# Tuning an antibody against a fibronectin type-III domain protein

The starting design is an antibody Fv, with a heavy chain (HC) and a light chain (LC), set against a fibronectin type-III domain-containing protein from Geobacteraceae. All structures and binding effects here are computed, and none has been checked by experiment.

Target: MLLGTGFDVKPVVKSSNAAYYLGAPGNFRVSRSEVSGELMVTATREKFAASYYLEICEGDVTEEGWKPVDTYVRCFRIVVAGLVPGKRYTFRIRGIGSKGVGPWATSATIMCV

Starting design: VH: QVQLVESGGGVVQPGRSLRLSCAASGFTSDDDEMHWVRQAPGKGLEWVAVMNDEFDFEDYVDSVKGRFTISRDNSKNTLYLQMNRLRAEDTAVYYCARRPGSDFYPDSSYFYTSKIVWGQGTTVTVSS VL: DIQMTQSPSSLSASVGDRVTITCRASQGVSSWVGWYQQKPGKAPKRLIYAASKLESGVPSRFSGSGSGTEFTLTISSVQPEDFVTYYCLQTRGYSLTFGGGTKVEIK

Structure prediction before any mutation:
Amino acid sequence: MLLGTGFDVKPVVKSSNAAYYLGAPGNFRVSRSEVSGELMVTATREKFAASYYLEICEGDVTEEGWKPVDTYVRCFRIVVAGLVPGKRYTFRIRGIGSKGVGPWATSATIMCV
Amino acid sequence: QVQLVESGGGVVQPGRSLRLSCAASGFTSDDDEMHWVRQAPGKGLEWVAVMNDEFDFEDYVDSVKGRFTISRDNSKNTLYLQMNRLRAEDTAVYYCARRPGSDFYPDSSYFYTSKIVWGQGTTVTVSS
Amino acid sequence: DIQMTQSPSSLSASVGDRVTITCRASQGVSSWVGWYQQKPGKAPKRLIYAASKLESGVPSRFSGSGSGTEFTLTISSVQPEDFVTYYCLQTRGYSLTFGGGTKVEIK
């Protein structure tokens, strides 16, 4: 859903809550490897994330189509195996911090080979 | 082709600090995987640290966590290793190494086969 | 992290001998293993990449094989310049994990 404002709004940080901004992981990319049935995803580290939660969607992206992959301590060079060659996949990733979860970053759609 | 030249090695006492530099000549990218690898006298090669600027990623071998910091100054095309609280077991030749960043279009298998460029090494001796 | 167990740690050979060096990975690394040669005082030089592909300019007496967890470097007929140290390296992960090395010595 595209919001109609066109401006970037960050949460207000409250000193009493020690709330730290937890954004969507930047530069979220997906790529192939030479191993059939594998895709690799990488995102820029979020300073206040303790871990990252990854989901995958096969085919056309729908809200009901997102399936869990796993939670990772690092978002650098995550390998997702057991995929079906010839199918198209999209990923989304979010940081998890002490105060909850951040916004999703969504990858391009790529065909697994 | 990228070439790497290390400097900053020397003889220091335990507990002291030393900063190694690795000057790159030729084009480097924020997506390059920049490494430090060391080799103690008469021993094998040991990976020490890695960074990737594009993804704000760094990691270290456990024995140096909290003591060593990898960093990069892209305006000088230079990689650094700040080594604090040095120990005798840190005595080694230190190599910097570069694995070129992957092209995420359309096939990244190139990354796993890309040639790692090595520097010549700089010697660090930690002894009383 | 992925551990690479290389064997033997040393071996003796005569010029012309066939030499075989093995590495085992603690978990699957597909074909992402390189073989490196290191002469004293020099940085490692890649001989083999992707388990079995020969680096440009490397003599054809060097060959590699394997996938998954077990990998082999073979020198079909050892030459005088080959009596140096060899390392396997896994490149699937970001921590470049080397085998312990194999020193090939003249008998």
């Amino acid at each position: 859903m595209l919001l109609g404002t066109g401006f970037d709004v960050k949460p207000v940080v409250k000193s009493s809550n020690a709330a730290y901004y937890l954004g969507a992981p930047g530069n979220f990319r997906v790529s192939r490897s030479e191993v059939s049935g594998e895709l690799m995803v990488t995102a820029t580290r979020e300073k206040f994330a303790a871990s990252y939660y990854l989901e995958i969607c096969e085919g056309d992206v729908t809200e009901e189509g997102w399936k869990p992959v796993d939670t990772y301590v690092r978002c650098f060079r995550i390998v997702v195996a057991g995929l079906v060659p010839g199918k198209r996949y999209t990923f989304r990733i979010r940081g998890i911090g002490s105060k909850g979860v951040g916004p999703w970053a969504t990858s391009a759609t790529i065909m697994c080979v | 082709q990228v070439q790497l030249v290390e400097s900053g090695g020397g003889v220091v006492q335990p507990g002291r600090s030393l900063r190694l530099s690795c000057a790159a000549s030729g084009f480097t990218s924020d997506d390059d995987e920049m490494h430090w690898v060391r080799q103690a006298p008469g021993k094998g090669l040991e990976w020490v640290a890695v960074m990737n600027d594009e993804f704000d990623f760094e990691d270290y071998v456990d024995s140096v966590k909290g003591r060593f910091t990898i960093s990069r100054d892209n305006s000088k095309n230079t990689l650094y290793l700040q080594m604090n609280r040095l120990r005798a077991e840190d005595t080694a030749v230190y190599y910097c190494a570069r694995r070129p960043g992957s092209d995420f279009y359309p096939d990244s298998s190139y990354f796993y086969t890309s040639k790692i460029v090595w520097g010549q090494g700089t010697t660090v001796t930690v002894s009383s | 992290d992925i551990q690479m167990t290389q064997s033997p740690s040393s071996l003796s050979a005569s010029v012309g001998d066939r030499v075989t060096i093995t590495c085992r990975a603690s978990q699957g690394v597909s074909s992402w293993v390189g073989w490196y040669q290191q002469k004293p005082g020099k940085a490692p030089k890649r001989l083999i990449y992707a388990a079995s592909k020969l680096e440009s300019g490397v003599p054809s007496r060097f060959s590699g094989s394997g996938s998954g967890t077990e990998f082999t470097l073979t020198i079909s007929s050892v030459q005088p310049e080959d009596f140096v140290t060899y390392y396997c390296l896994q490149t699937r992960g970001y921590s470049l994990t080397f085998g312990g090395g194999t020193k090939v010595e003249i008998k």

Numbering runs sequentially along each chain, and residues without an HC or LC label are the target's.

The site is rich in arginine. CDR-H2 lies across R29, R45, R74 and F76, offering aromatic rings and acidic side chains. HC E33 pairs with R77, CDR-H3 reaches R29, R32 and R77, and the LC meets E34, E38, F76 and R77. This design begins as the current lead.

## Round 1

The changes are F to I at HC position 55 and W to R at LC position 32. HC F55 nestles among N27, R29, T42, A43, T44 and F76, while LC W32 rests against E34.

In a word, the prediction is worse, and by a wide margin. No reliable binding pose emerges. Losing either broad ring could be responsible.

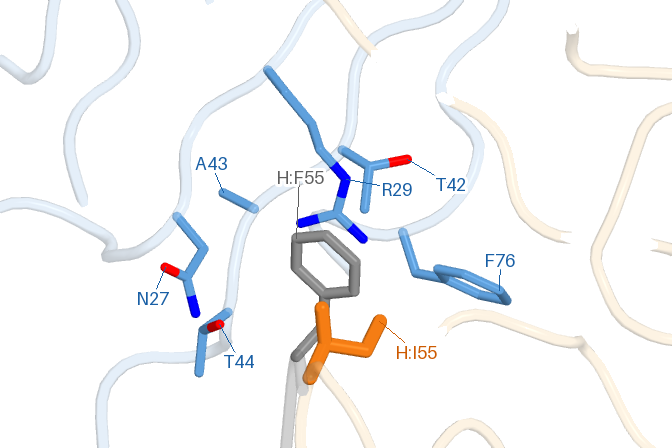
HC F55I beside target N27, R29, T42 and F76, with the old side chain gray, the new one orange and target residues blue. These views use one predicted model apiece and draw its polar contacts as dashes; some don't hold up in repeat predictions, and the text doesn't count them.

## Round 2

D becomes E at HC position 59, where the aspartate forms a salt bridge with R74.

The model reports essentially unaltered binding. Glutamate keeps the bridge and leans against R74, though LC Y94 loses F76. Either acid seems to serve, and the current lead stays.

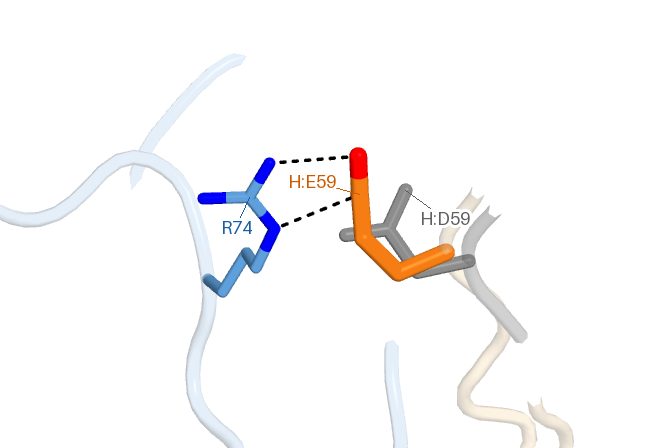
HC D59E with target R74.

## Round 3

F becomes L at HC position 57 in CDR-H2, where the ring lies against R74 and F76.

This makes the modeled binder much less sticky, with no dependable pose. A flat ring can stack against both arginine and phenylalanine, which branched leucine probably cannot match.

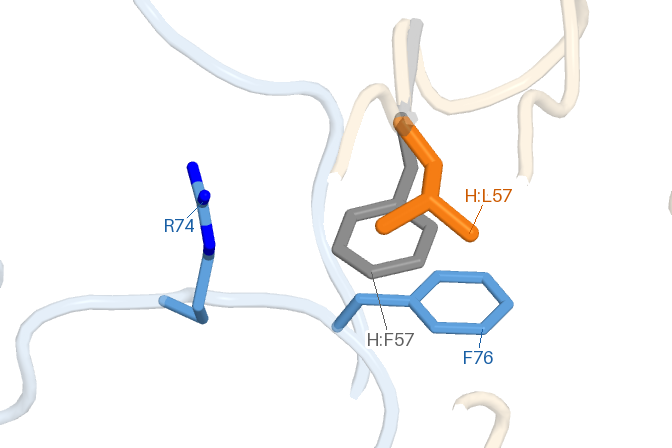
HC F57L with target R74 and F76.

## Round 4

F to L at HC position 57 is paired with S to E at LC position 30. The ring contacts R74 and F76; the serine has no stable partner.

Incorporating both is predicted to reduce affinity sharply, and the pose is uncertain. The leucine alone does as much, so this says little about the glutamate.

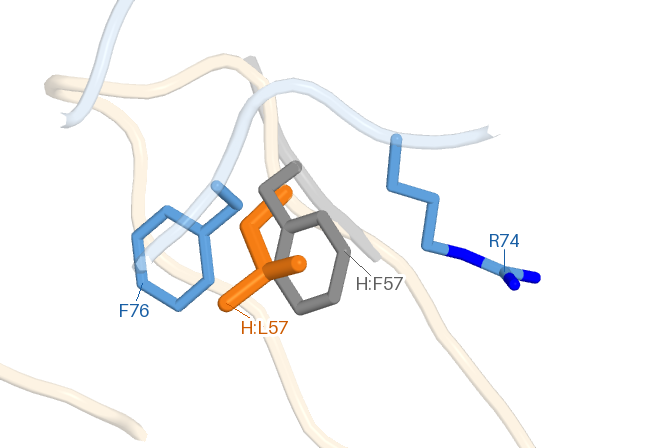
HC F57L, overlaid on the earlier pose, with target R74 and F76.

## Round 5

D becomes Y at HC position 56, and D becomes N at HC position 59. These aspartates form salt bridges with R45 and R74, respectively.

The predicted verdict is far worse, without a trustworthy pose. Removing two negative charges from opposite arginines is a plausible cause, though their shares cannot be separated.

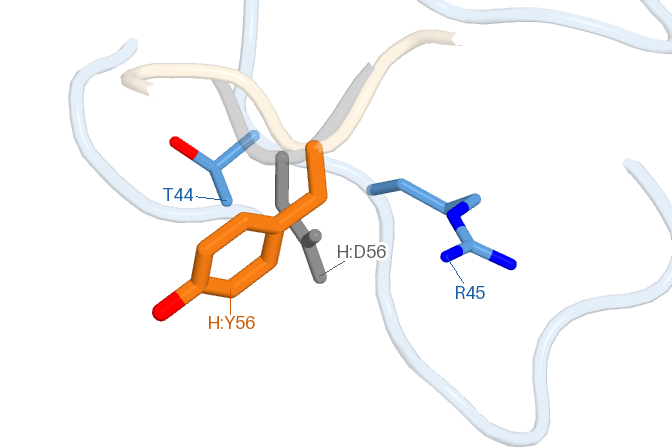
HC D56Y with target T44 and R45.

## Round 6

The changes are F to W at HC position 55, D to V at HC position 59, and W to K at LC position 32. The old residues touch the patch around T42, R74 and E34, respectively.

The model gives severely impaired binding and no convincing pose. Crowding by tryptophan, the missing acid or the lost LC ring could each contribute.

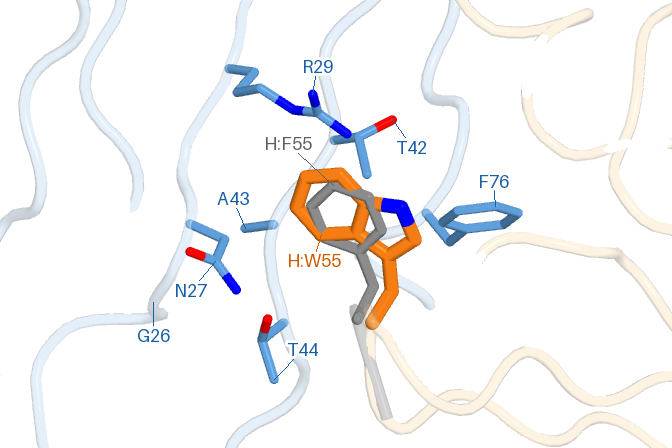
HC F55W near target N27, R29, T42 and F76.

## Round 7

Y becomes G at HC position 112 in CDR-H3, where the tyrosine only grazes M40 and R77.

The modeled binder becomes stickier, and this design is now the current lead. Glycine makes no lasting contact, but the pose shifts. HC E33 gains F76, HC R99 settles against R77 and LC S30 hydrogen-bonds to E38, while CDR-H2 gives up T44 and a backbone bond with R45. A more flexible loop may allow this reseating.

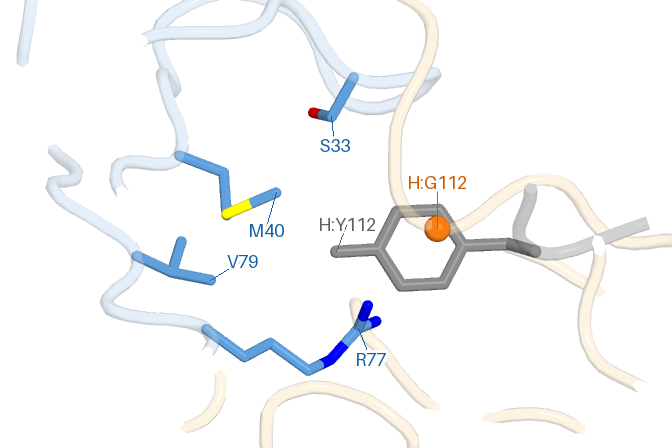
HC Y112G with target S33, M40, R77 and V79.

## Round 8

CDR-H3 takes Y to R at HC position 110, G to Y at HC position 112, and K to I at HC position 115. HC Y110 brushes R32, and the other two have no regular partners.

Incorporating these is predicted to boost affinity, and all are carried forward. HC R110 and HC Y112 both form backbone-to-backbone hydrogen bonds with R32. The arginine lies against S31 and R29, despite the like charge, and the tyrosine against M40. HC I115 makes no stable contact, while HC T113 gains a hydrogen bond to E34.

The backbone pairing may explain the gain, though no single change can be credited. The worth of tyrosine at HC position 112 seems to depend on the surrounding loop.

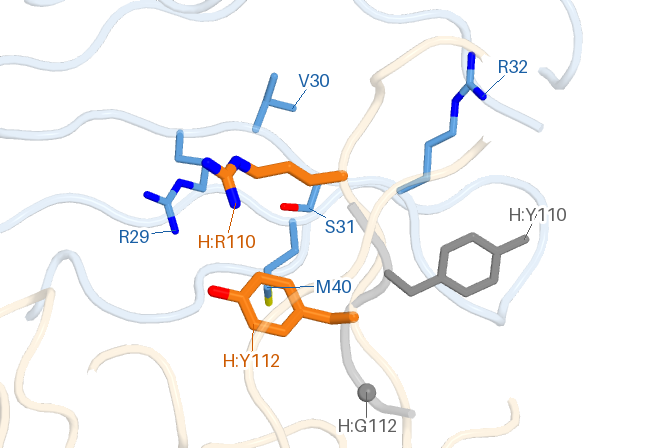
HC Y110R and HC G112Y along target R29 to R32 and M40, with the old binder overlaid on the new pose.

## Round 9

F becomes Q at HC position 55, and S becomes Y at HC position 109. The ring sits among N27, R29, T42, A43 and F76; the serine hydrogen-bonds to R32 and touches target I110.

Summed up, the prediction is much worse, with no settled pose. Polar glutamine probably replaces the ring poorly, and tyrosine may crowd the loop.

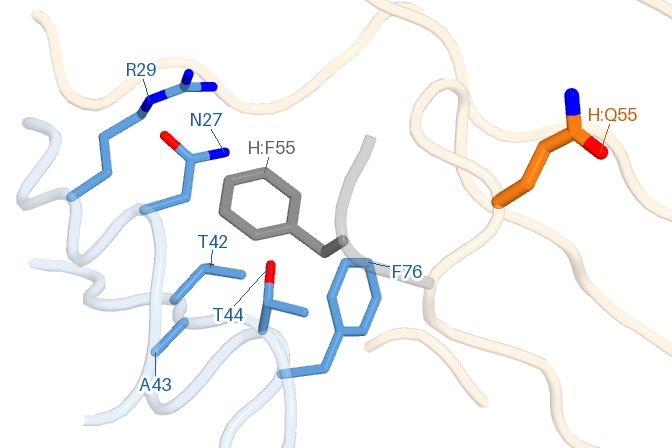
HC F55Q, overlaid on the earlier pose, near target N27, R29, T42 and F76.

## Round 10

The changes are D to E at HC position 56, F to V at HC position 57, and S to G at HC position 114. The old residues pair with R45, cover R74 and F76, and hydrogen-bond to E34, respectively.

Modeled binding is badly impaired, and no pose is reliable. Given round 3, the missing ring is the likeliest suspect.

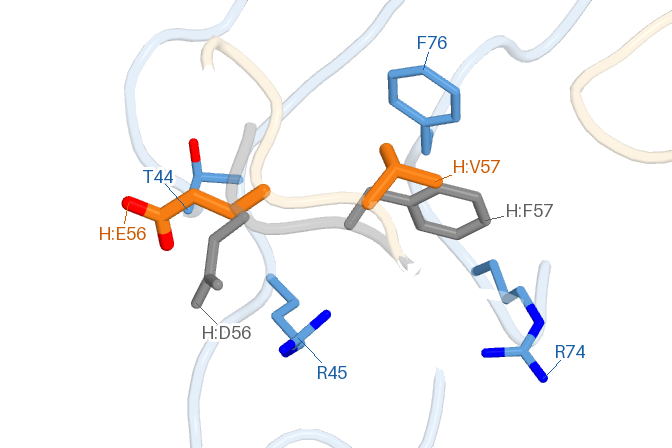
HC D56E and HC F57V, overlaid on the earlier pose, with target R45, R74 and F76.

## Round 11

F becomes K at HC position 111, and S becomes R at LC position 30. The ring rests on S33, and the serine hydrogen-bonds to E38.

The binder is predicted to be far less sticky. LC R30 forms a salt bridge with E38 and touches V35 and A81, but HC K111 only skims E34, and HC Y112 loses its backbone bond with R32. Loosening CDR-H3 may cost more than the new bridge returns.

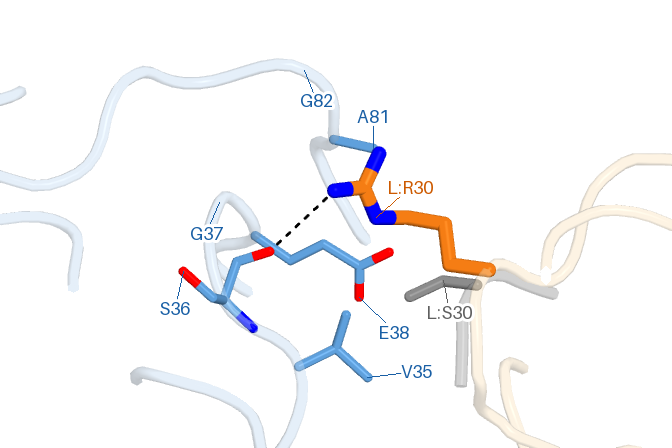
LC S30R with target V35, E38 and A81.

## Round 12

S becomes A at HC position 109, and F becomes I at HC position 111. The serine contacts R32 and target I110, and the ring contacts S33.

Incorporating both is not expected to alter affinity appreciably, so neither is kept. HC I111 spreads across R32, S33 and E34, while HC A109 gives up the hydrogen bond and HC R110 leaves R29 and S31. Gains and losses may cancel.

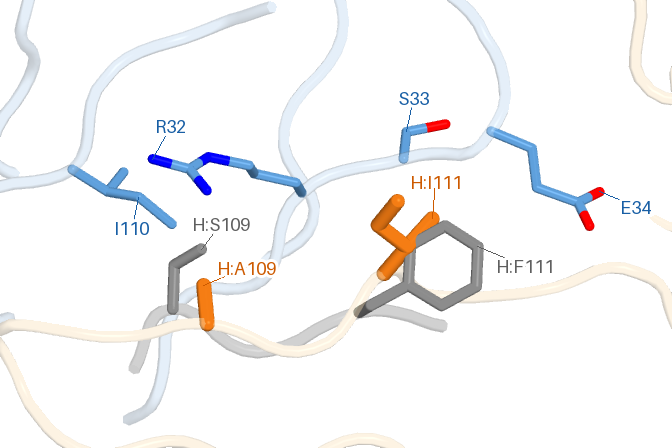
HC F111I and HC S109A with target R32, S33, E34 and I110.

## Round 13

The changes are N to W at HC position 52, F to M at HC position 57, and Y to N at LC position 49. Both HC residues touch F76, HC F57 also meets R74, and the framework tyrosine grazes E34.

The short answer from the model is far worse, with no credible pose. Adding bulk and removing a ring probably spoil the fit around F76.

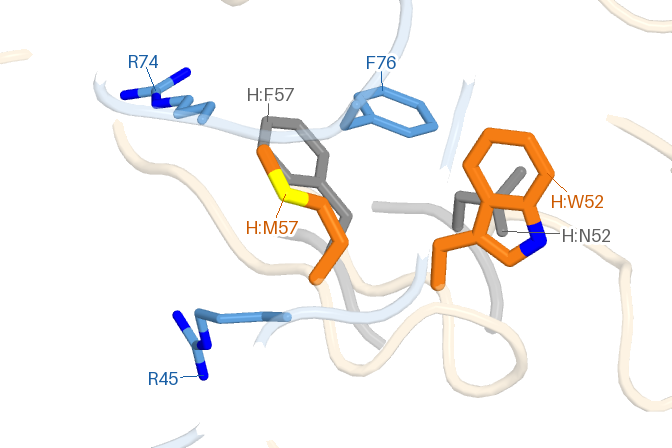
HC F57M and HC N52W with target R45, R74 and F76.

## Round 14

E becomes L at HC position 33, and F becomes W at HC position 57. The glutamate forms a salt bridge with R77, and the ring covers R74 and F76.

The model shows greatly impaired binding and an unresolved pose. Tryptophan may be too large, or R77 may need its acidic partner.

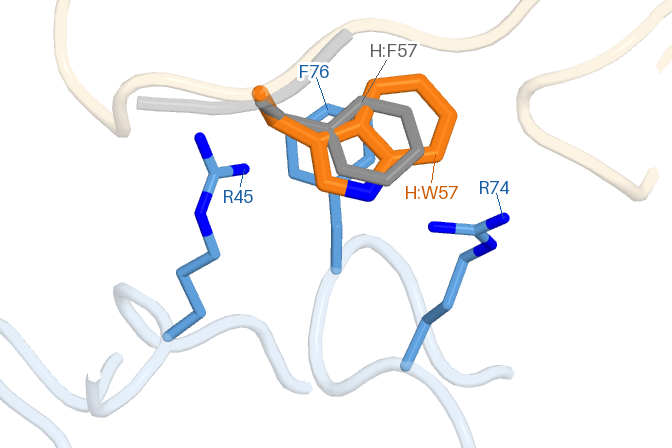
HC F57W, overlaid on the earlier pose, with target R45, R74 and F76.

## Round 15

F becomes L at HC position 55, where the ring contacts N27, R29, T42, A43 and F76.

This leaves the modeled binder much less sticky, with no dependable pose. Since the change stands alone, it suggests that this patch needs phenylalanine's shape as well as its hydrophobicity.

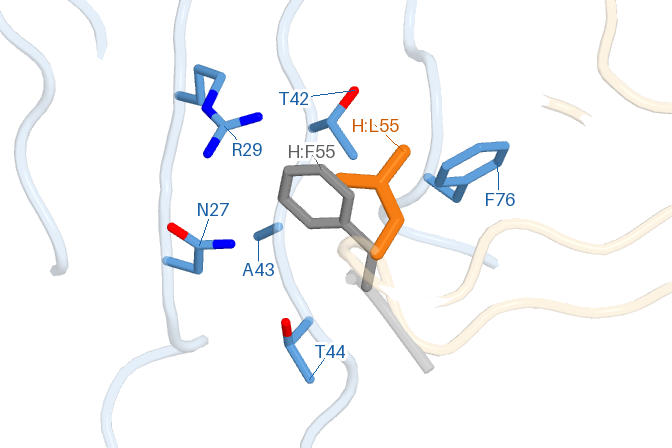
HC F55L, overlaid on the earlier pose, near target N27, R29, T42 and F76.

## Round 16

The changes are F to L at HC position 57, Y to E at HC position 105, and D to Q at HC position 107. The phenylalanine meets R74 and F76, the tyrosine rests on R32, and the aspartate forms a salt bridge with R32.

Incorporating these is predicted to reduce affinity steeply. HC L57 keeps F76 but misses R74, and neither new CDR-H3 residue holds R32. Weaker engagement of both arginines probably contributes.

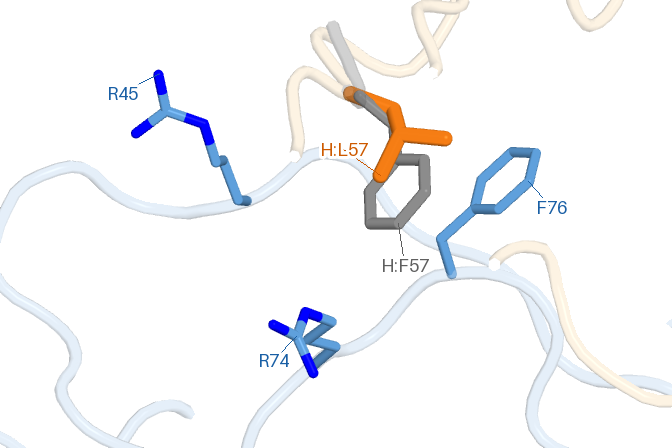
HC F57L with target R45, R74 and F76.

## Round 17

T becomes P at HC position 113, and S becomes D at HC position 114. Both old residues hydrogen-bond to E34.

In a word, the prediction is better, and this becomes the current lead. Both new residues lose those bonds: proline grazes E34 and aspartate rests against it. Elsewhere, backbone hydrogen bonds form from HC S109 to R32 and HC E54 to N27, and HC R99 settles against R77. The local contacts do not explain the gain, though proline may stiffen the loop usefully.

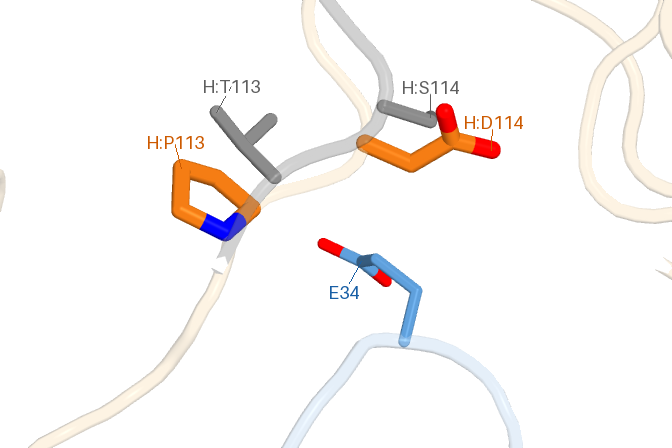
HC S114D and HC T113P with target E34.

## The final design and what the target wants

The round 17 design is the best overall, with a confidently modeled interface and far better predicted binding than the start. Its net changes all lie in CDR-H3: Y to R at HC position 110, T to P at 113, S to D at 114 and K to I at 115.

Final design: VH: QVQLVESGGGVVQPGRSLRLSCAASGFTSDDDEMHWVRQAPGKGLEWVAVMNDEFDFEDYVDSVKGRFTISRDNSKNTLYLQMNRLRAEDTAVYYCARRPGSDFYPDSSRFYPDIIVWGQGTTVTVSS VL: DIQMTQSPSSLSASVGDRVTITCRASQGVSSWVGWYQQKPGKAPKRLIYAASKLESGVPSRFSGSGSGTEFTLTISSVQPEDFVTYYCLQTRGYSLTFGGGTKVEIK

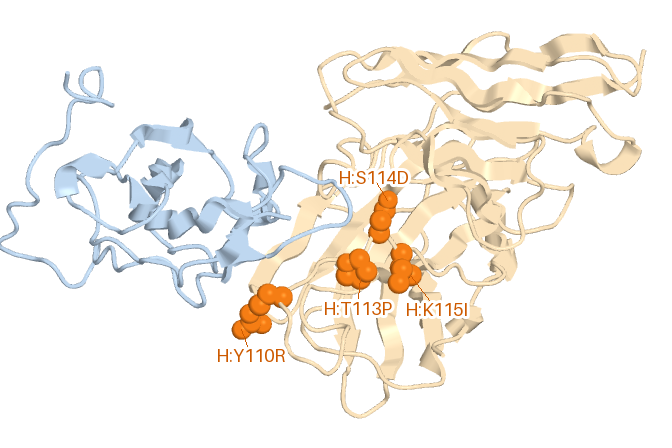
The final complex, with the target pale blue, the binder pale orange and side chains that differ from the start as orange spheres.

The predictions favor phenylalanine at HC positions 55 and 57, the first among N27, R29, T42, A43 and F76, the second against R74 and F76. Every variant replacing either fares much worse, although only leucine is tested alone.

They also favor acids facing the target's arginines: HC D31 and HC E54 at R29, HC E33 at R77, and D or E at HC position 59 for R74. This advice rests on modeled contacts and mostly combined changes.

In CDR-H3, the favored arrangement pairs the backbones of HC R110 and HC Y112 with R32, with a hydrophobic residue between them. LC W32 covers S33, V35 and M40, and LC Y94 covers R74 and F76.

The predictions argue against crowding F76, stripping acids from beside arginines, or accepting a new salt bridge when the CDR-H3 backbone pairing suffers.